# Mutating a nanobody against UPF0441 protein SG0265

The target is UPF0441 protein SG0265 from Sodalis glossinidius: MKRTKQINHASFRKHWRAYRMAPVALAVGAVFVLAGCEKSDENVSLYMNSDDCARANPSLSEQCTTAYNAAQQEAVKTAPKYASRADCVAEFGEEQCTQVPAQAGMAAESQHSGSMWMPLMAGYMMGRMMVGGYSQQPLFTSLAANSPARGQFVDARGRNYGASTSGRSMTVPKTALAPKPATTQTITRGGFGETVAKQNALRSSSATPHRTMGG

The starting binder is a 126-residue nanobody: QVQLVESGGGLVQPGGSLRLSCAASGFSREFSSRNTMGWFRQAPGQGLEAVAAIIVYYGLTYYADSVKGRFTISRDNSKNTLYLQMNSLRAEDTAVYYCAAVRINDYDSLYDSDYWGQGTLVTVSS

The predicted pose of the binder on its target:
């Protein structure tokens, strides 16, 4: 009966809370403990709009709308910005872009002068807060045929959360819900798509055991 | 059927205030959240002038230079109503004011709006 030797790595039940464990296991135990405590995770739900949120959570209709409106305000600050409609449309698709005032030109001196372009929000992420509220993050998608974000929910920093459909739940780090830095500069056509593609590639690499550290 | 109905026009003295309302009905939920709405005016003998606009989805506002700082556009999503608060009114603000809406999220498309109200008269005189 040698199965107990292999169970050492999956040691169950009593996460050895006894701090006075043998020093020989300290290095291995310290590595596992640090990895296990590295981040706090949150359960979040993804929705295309506040109606879908309220349909899934009938008793939370008001909170769904409040979180949606807050996500829209966050999107204005943090969404990628483009100098022209054409650049925004090339990234996100027709009818998926809107004018915004240039952030550096807070005092718009003439109509439409200094305007930038940004995507519409495709949905939002909601997580429960400890203080009885909800935290939220805007999510974007693309209808452009070759976009790495096509059919996917992505945040303002290009992290992909999977299919752009309502009602999915997932576990994310708490930092995924944190407010993102405001966008202060426009980006070039394709720049956001490249960011999304890099994020997708990083996640695929970490999930592909064929590539070793030495390669 | 989509309808826009303006109200709140009238006679006011220079320096006074008025609040215009534009009640919107018949919009789909998608259109109600993804349109541009605005106010235009037409003074006697002149063409249409854009006064103020709001991109409803993000609540982003734009103003003509002639009204900036005096007029405020806003929208009550729960009532589906567009407002124009007009302060410090001047004789040159005398016009028929029209509400407009378009399904495109850009201010320039308001001149080609799909939906227009009937207008409400504002007269500023002593």
């Amino acid at each position: 009966m040698k199965r107990t030797k292999q169970i050492n790595h999956a040691s169950f039940r009593k996460h050895w809370r006894a701090y006075r464990m043998a020093p020989v296991a300290l290095a291995v135990g310290a590595v596992f403990v640090l990895a296990g405590c590295e981040k706090s995770d949150e359960n979040v739900s993804l929705y295309m709009n506040s109606d879908d949120c309220a349909r899934a959570n009938p008793s939370l209709s008001e909170q769904c709308t409040t979180a949606y409106n807050a996500a829209q305000q966050e999107a204005v600050k943090t969404a990628p910005k483009y100098a022209s409609r054409a650049d925004c449309v090339a990234e996100f698709g027709e009818e998926q872009c809107t004018q915004v005032p240039a952030q550096a030109g807070m005092a718009a001196e003439s109509q439409h002068s200094g305007s930038m372009w940004m995507p519409l929000m495709a949905g939002y992420m909601m997580g429960r807060m400890m203080v009885g509220g909800y935290s939220q993050q805007p999510l974007f998608t693309s209808l452009a045929a070759n976009s790495p974000a096509r059919g996917q929910f992505v945040d303002a920093r290009g992290r992909n959360y999977g299919a752009s459909t309502s009602g999915r739940s997932m576990t994310v780090p708490k930092t995924a819900l944190a407010p993102k830095p405001a966008t202060t500069q426009t980006i070039t056509r394709g720049g956001f798509g490249e960011t999304v593609a890099k994020q997708n590639a990083l996640r695929s690499s970490s999930a592909t055991p064929h590539r070793t550290m030495g390669g | 059927q989509v309808q826009l109905v303006e109200s709140g026009g009238g006679l006011v003295q220079p320096g006074g205030s008025l609040r215009l309302s534009c009640a919107a009905s018949g919009f789909s939920r998608e259109f109600s959240s993804r349109n541009t709405m605005g106010w235009f005016r037409q003074a006697p003998g002149q063409g249409l002038e854009a006064v103020a606009a709001i991109i409803v989805y993000y609540g982003l506002t734009y103003y003509a230079d002639s009204v900036k700082g005096r007029f405020t556009i806003s929208r009550d999503n729960s009532k589906n109503t567009l407002y124009l608060q007009m302060n410090s009114l001047r004789a040159e603000d005398t016009a028929v004011y029209y509400c407009a809406a378009v399904r495109i999220n850009d201010y320039d498309s308001l001149y080609d709006s799909d939906y227009w109200g009937q207008g409400t008269l504002v007269t500023v005189s002593s």

All structures and binding effects here are inferred by computation rather than measured. Numbering is sequential along each chain, not by an antibody scheme.

The target site combines helical residues (Tyr68, Gln72, Ala75, Val76), strands (Cys97 to Pro101, Trp117 to Pro119) and loop residues including Glu95, Leu120 and Met121. The nanobody meets it mainly through two binding loops, CDR2 and CDR3. Each trial mutates the running best, initially the starting binder, and is compared with it. Only improvements carry forward.

## Trial 1: L60W

Q: Binder Leu60, in CDR2, rests against target Val76, Val100 and Pro101. Does L60W strengthen binding?

A: No, predicted binding gets weaker. No reliable pose emerges, but tryptophan may be too bulky for this nonpolar patch.

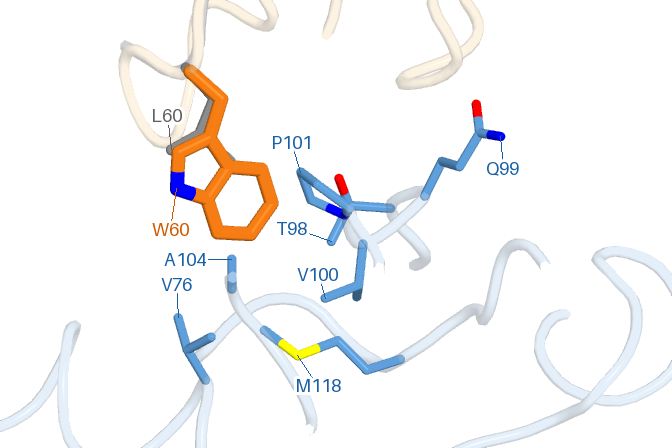
L60W near target Val76, Val100 and Pro101, with the old binder overlaid on the new pose (old side chain gray, new orange, target residues blue). The close-ups each come from a single predicted structure, whose polar contacts are dashed; the text follows the consensus of the predictions, so the two can differ.

## Trial 2: I55T

Q: Binder Ile55, in CDR2, lies against target Gln99. Could I55T weaken the interaction?

A: Yes, it is expected to. Threonine only grazes target Thr98 and Gln99, suggesting that a smaller, more polar side chain covers this strand poorly.

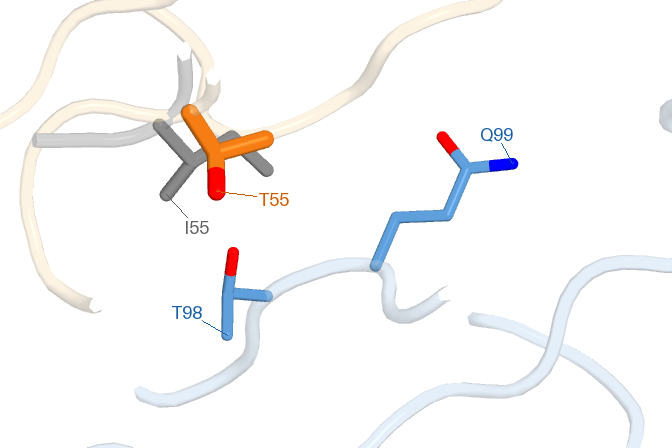
I55T beside target Thr98 and Gln99.

## Trial 3: Y58F

Q: Binder Tyr58, in CDR2, nestles among target Gln72, Ala75, Val76, Thr98, Met118 and Leu120, and hydrogen-bonds to the backbone of Pro119 and Met121. Does Y58F reduce the binder's hold?

A: Yes, the predicted hold is greatly reduced, and the binder's placement becomes uncertain. Phenylalanine lacks only the hydroxyl, so that group's hydrogen bonds probably anchor the loop.

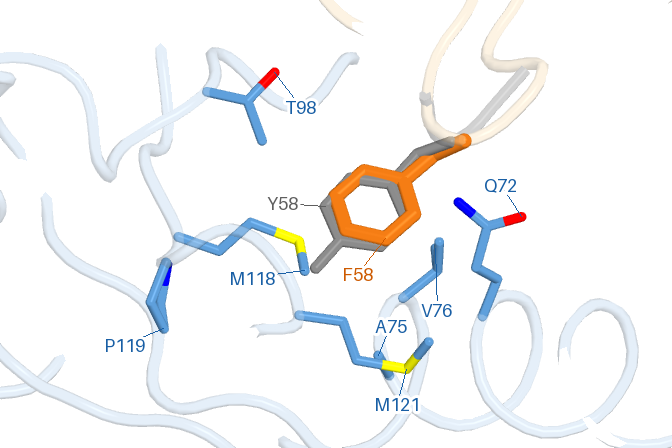
Y58F among target Gln72, Val76, Pro119 and Met121.

## Trial 4: S33I, I104G and D112N

Q: Binder Ser33 (CDR1), Ile104 and Asp112 (both CDR3) have no lasting target contact. Is combining S33I, I104G and D112N harmful or helpful?

A: Helpful, by prediction, and this becomes the running best. The new residues make no stable contact either, but binder Arg103 gains a salt bridge to target Glu95. The effect may come through loop shape, and no single mutation can be credited.

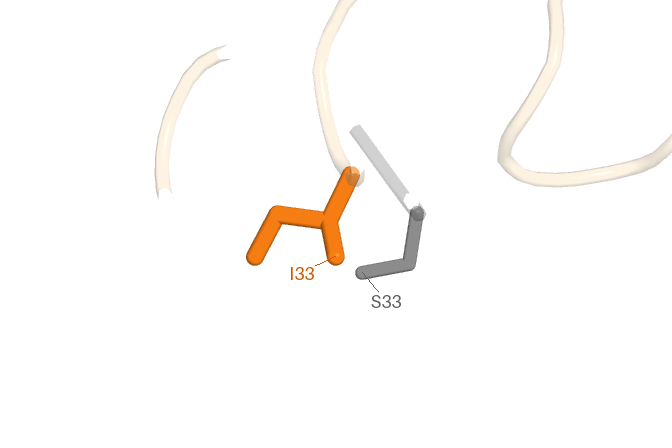
S33I, with no target residue close enough to draw.

## Trial 5: Y58V, L60V and N105V

Q: Binder Tyr58 and Leu60 both touch target Val76, while CDR3's Asn105 contacts target Thr98 and bonds through its backbone to Thr98 and Gln99. Do Y58V, L60V and N105V strengthen binding?

A: No, computed binding gets far weaker, with no dependable pose. Losing the tyrosine hydroxyl could be enough, though the three effects cannot be separated.

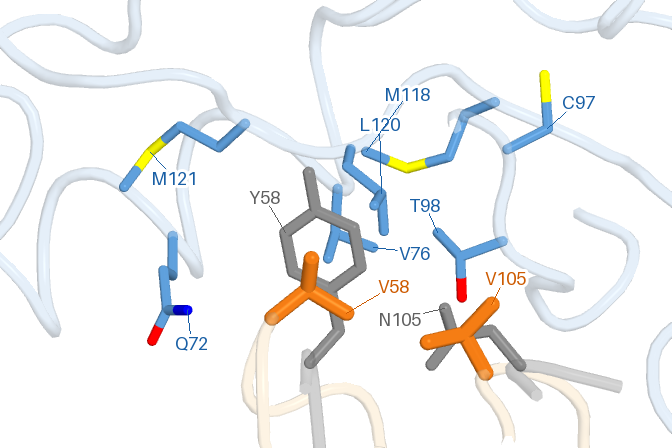
Y58V and N105V near target Val76, Thr98 and Leu120.

## Trial 6: D106L

Q: Binder Asp106, in CDR3, sits against target Gln99 and Trp117. Could D106L weaken the interaction?

A: Yes, a large weakening is predicted. Leucine keeps target Trp117 but trades Gln99 for Arg85. Binder Asn105 loses its backbone bond to target Gln99, and the salt bridge to target Glu95 disappears. Aspartate may help hold CDR3 in line with the strand.

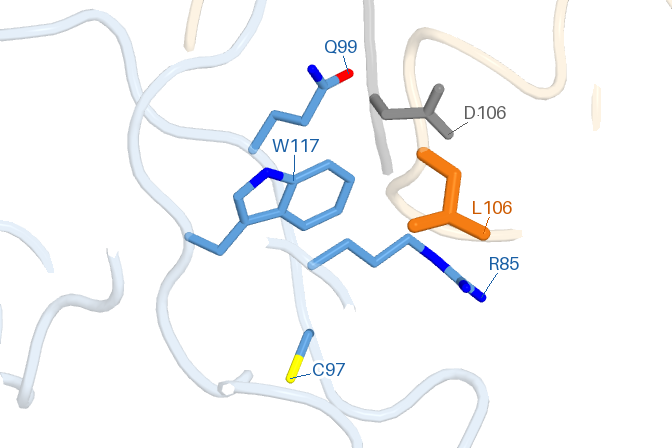
D106L among target Arg85, Gln99 and Trp117.

## Trial 7: E30G, N35Y and Y107F

Q: Binder Glu30 and Asn35, in CDR1, lack stable contacts, while CDR3's Tyr107 touches target Gln99 and makes a backbone hydrogen bond to it. Do E30G, N35Y and Y107F loosen the hold?

A: Yes, the modelled hold is reduced. Both CDR1 positions stay unengaged, and Phe107 keeps the bond but leans on target Pro101. Binder Ile55 and Leu60 lose packing, which may explain the decline.

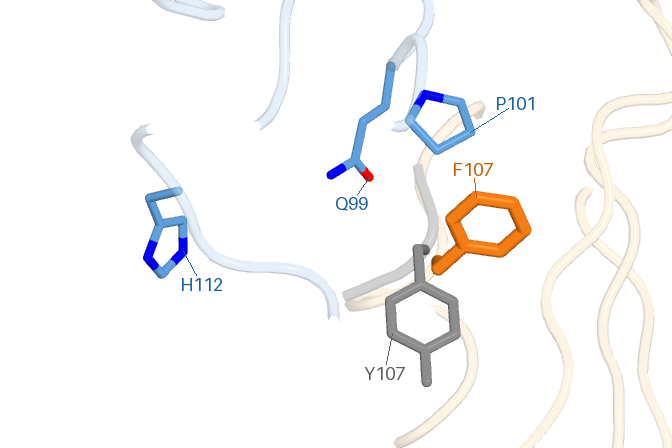
Y107F near target Gln99, Pro101 and His112.

## Trial 8: R34L

Q: In the running best, CDR1's Arg34 hydrogen-bonds to the backbone of target Glu95 and touches Leu120. Is R34L harmful or helpful?

A: Harmful, the prediction suggests. Leucine finds no lasting contact, the pose shifts, and binder Arg103 loses its salt bridge. Arginine's reach and hydrogen bonding probably steady this edge of the interface.

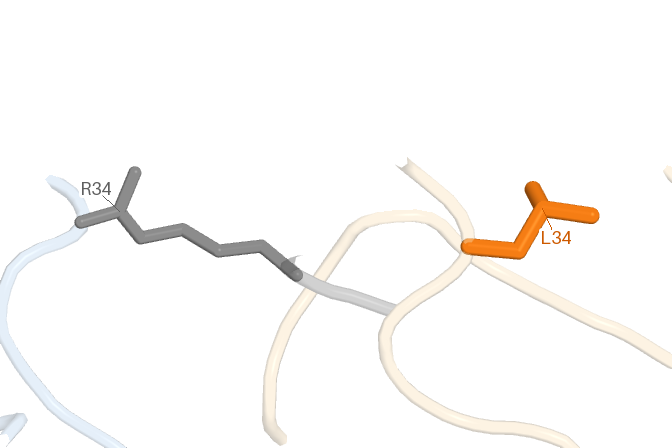
R34L, with the old binder overlaid on the new pose and no target residue near enough to draw.

## Trial 9: Y58L, R103L and D108S

Q: Binder Tyr58 bonds to the target backbone. In CDR3, Arg103 pairs with target Glu95, and Asp108 brushes target Gln99. Do Y58L, R103L and D108S strengthen binding?

A: No, predicted binding gets far weaker, and the binder cannot be placed reliably. Leucines supply neither hydroxyl nor charge, so two polar anchors are plausibly lost together.

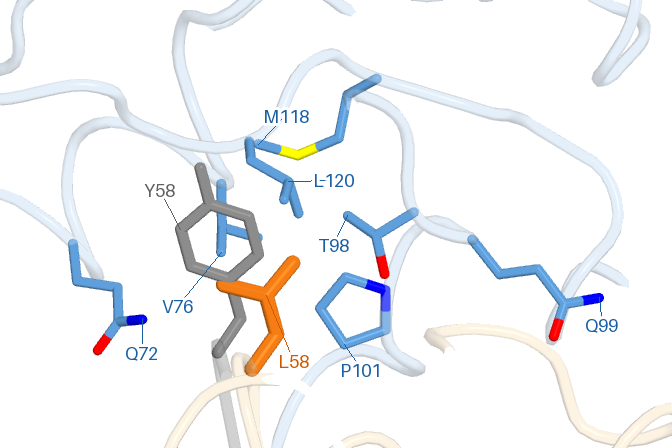
Y58L among target Gln72, Val76, Met118 and Leu120.

## Trial 10: I55E

Q: Binder Ile55 still lies against target Gln99. Could I55E weaken the interaction?

A: Yes, weakening is expected. Glutamate only skims target Thr98, and binder Asp106 also loses contact with target Gln99. As with threonine, a polar group seems a poor substitute for isoleucine's hydrocarbon surface.

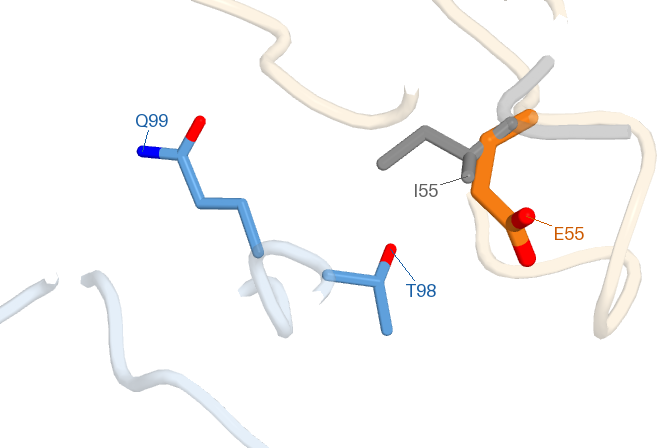
I55E beside target Thr98 and Gln99.

## Trial 11: R34V, Y62Q and Y107T

Q: Binder Arg34 contacts target Glu95 and Leu120, CDR2's Tyr62 covers target Pro101, and binder Tyr107 meets target Gln99. Do R34V, Y62Q and Y107T reduce the hold?

A: Yes, the computed hold falls sharply, leaving no trustworthy pose. Removing two aromatic rings may compound the cost of losing arginine.

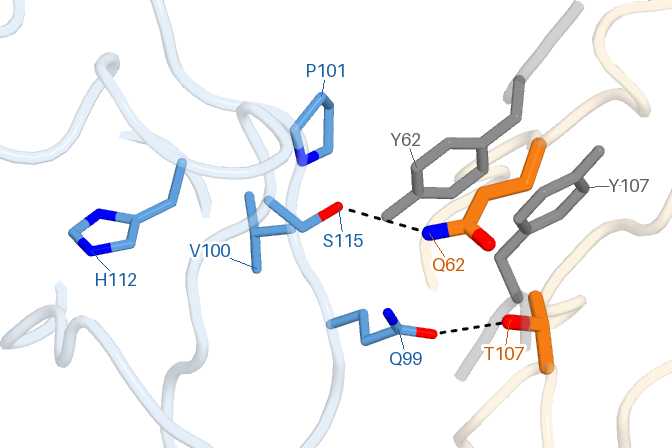
Y107T and Y62Q near target Gln99, Pro101 and His112.

## Trial 12: Y57F

Q: Binder Tyr57, in CDR2, rests on target Leu120 and Met121. It hydrogen-bonds to target Tyr68 and the Met121 backbone, and its own backbone bonds to target Gln72. Is Y57F harmful or helpful?

A: Helpful, as modelled, and Y57F joins the running best. Phenylalanine keeps the packing and the Gln72 bond while giving up both hydroxyl bonds. Perhaps those bonds do not repay the cost of stripping water from the hydroxyl, but the contacts alone do not explain the gain.

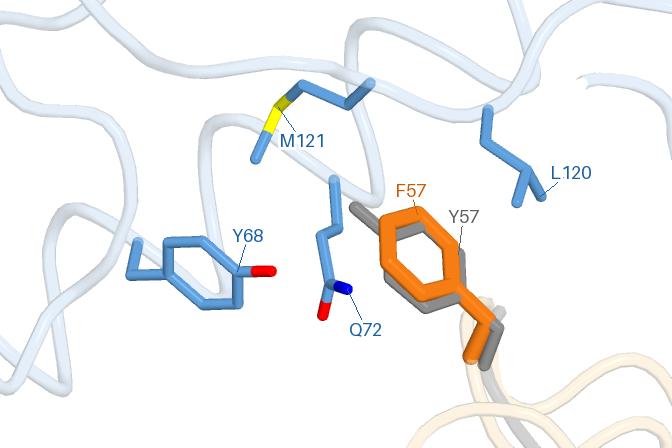
Y57F among target Tyr68, Gln72, Leu120 and Met121.

## Trial 13: E30G, F57Y and Y107F

Q: Binder Glu30 has no stable partner, Phe57 meets target Gln72, Leu120 and Met121, and binder Tyr107 touches target Gln99. Do E30G, F57Y and Y107F strengthen binding?

A: No, predicted binding gets far weaker. Gly30 stays unengaged, Tyr57 bonds to target Met121 but no longer packs against it, and Phe107 moves onto target Pro101. Undoing Y57F probably contributes, though the other mutations may too.

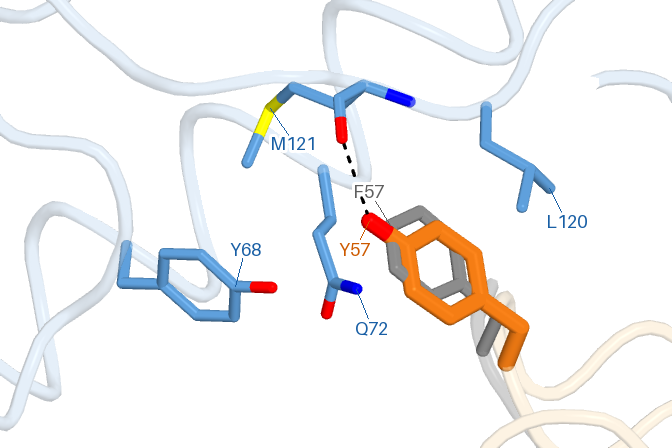
F57Y near target Tyr68, Gln72, Leu120 and Met121.

## Trial 14: N105L

Q: Binder Asn105 touches target Thr98 and makes backbone bonds to Thr98 and Gln99. Could N105L weaken the interaction?

A: Unlikely; it is predicted to strengthen it, and N105L joins the running best. The pose shifts, but leucine keeps both bonds and contacts target Cys97 and Leu120 as well as Thr98. Because those bonds use the backbone, the side chain seems free to add nonpolar packing.

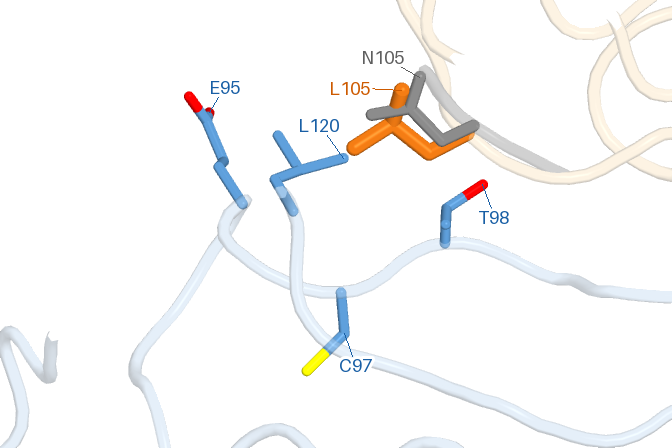
N105L near target Cys97, Thr98 and Leu120, with the old binder overlaid on the new pose.

## Trial 15: N35M, F57Y and Y107F

Q: Binder Asn35 lacks a lasting contact, Phe57 covers target Leu120 and Met121, and binder Tyr107 meets target Gln99. Do N35M, F57Y and Y107F loosen the hold?

A: Yes, the predicted hold is reduced. In a shifted pose, Met35 stays unengaged and Phe107 touches target Phe12 and Pro101. Binder Tyr57 and Tyr58 lose packing against target Met121, as in trial 13, suggesting a shared cause.

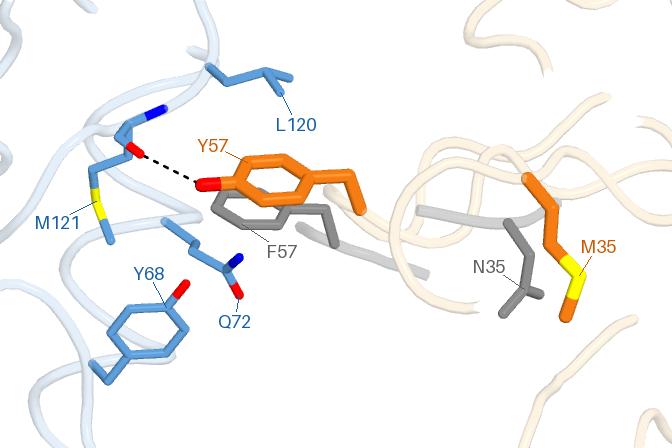
F57Y and N35M, shown with target Tyr68, Gln72, Leu120 and Met121.

## Trial 16: I55R, L60I and Y107F

Q: Binder Ile55 and Tyr107 touch target Gln99, while binder Leu60 covers target Val76, Val100 and Pro101. Is combining I55R, L60I and Y107F harmful or helpful?

A: Very harmful, by prediction, with no reliable pose. Arginine may suit position 55 poorly, like the earlier polar replacements, but its share cannot be isolated.

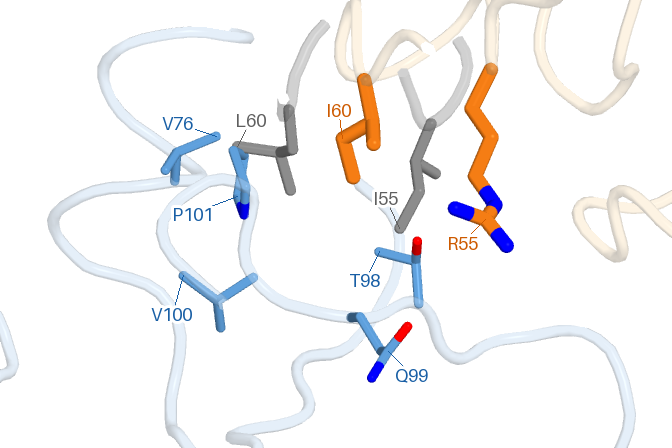
L60I and I55R near target Val76, Gln99, Val100 and Pro101.

## The resulting design

The overall best comes from trial 14, carries S33I, Y57F, I104G, N105L and D112N, and is predicted to bind far better than the starting binder, with a confidently modelled interface.

Its sequence is: QVQLVESGGGLVQPGGSLRLSCAASGFSREFSIRNTMGWFRQAPGQGLEAVAAIIVFYGLTYYADSVKGRFTISRDNSKNTLYLQMNSLRAEDTAVYYCAAVRGLDYDSLYNSDYWGQGTLVTVSS

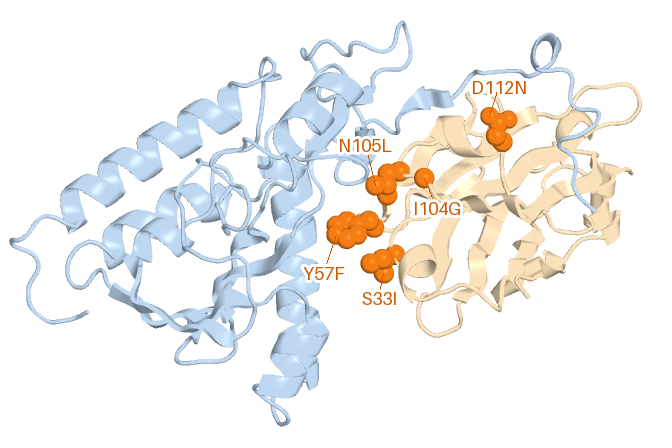
The whole final complex, with the target pale blue, the binder pale orange and side chains that differ from the start as orange spheres.

## What this target wants

In CDR2, the predictions favor tyrosine at 58, bonding to the backbone of target Pro119 and Met121, but phenylalanine at 57, lying on target Leu120 and Met121. They also favor medium-sized nonpolar side chains nearby: Ile55 against target Gln99, and Leu60 against target Val76, Val100 and Pro101.

In CDR3, they favor leucine at 105, which adds packing while its backbone pairs with the target strand, and aspartate over leucine at 106. Binder Arg34 and Arg103 engage target Glu95, and binder Tyr62 and Tyr107 cover target Pro101 and Gln99, though of these four only Arg34 is tested alone.

The predictions argue against removing the binder's Tyr58 hydroxyl, putting polar or charged residues at 55, enlarging Leu60 to tryptophan, or replacing Arg34 or Asp106 with leucine.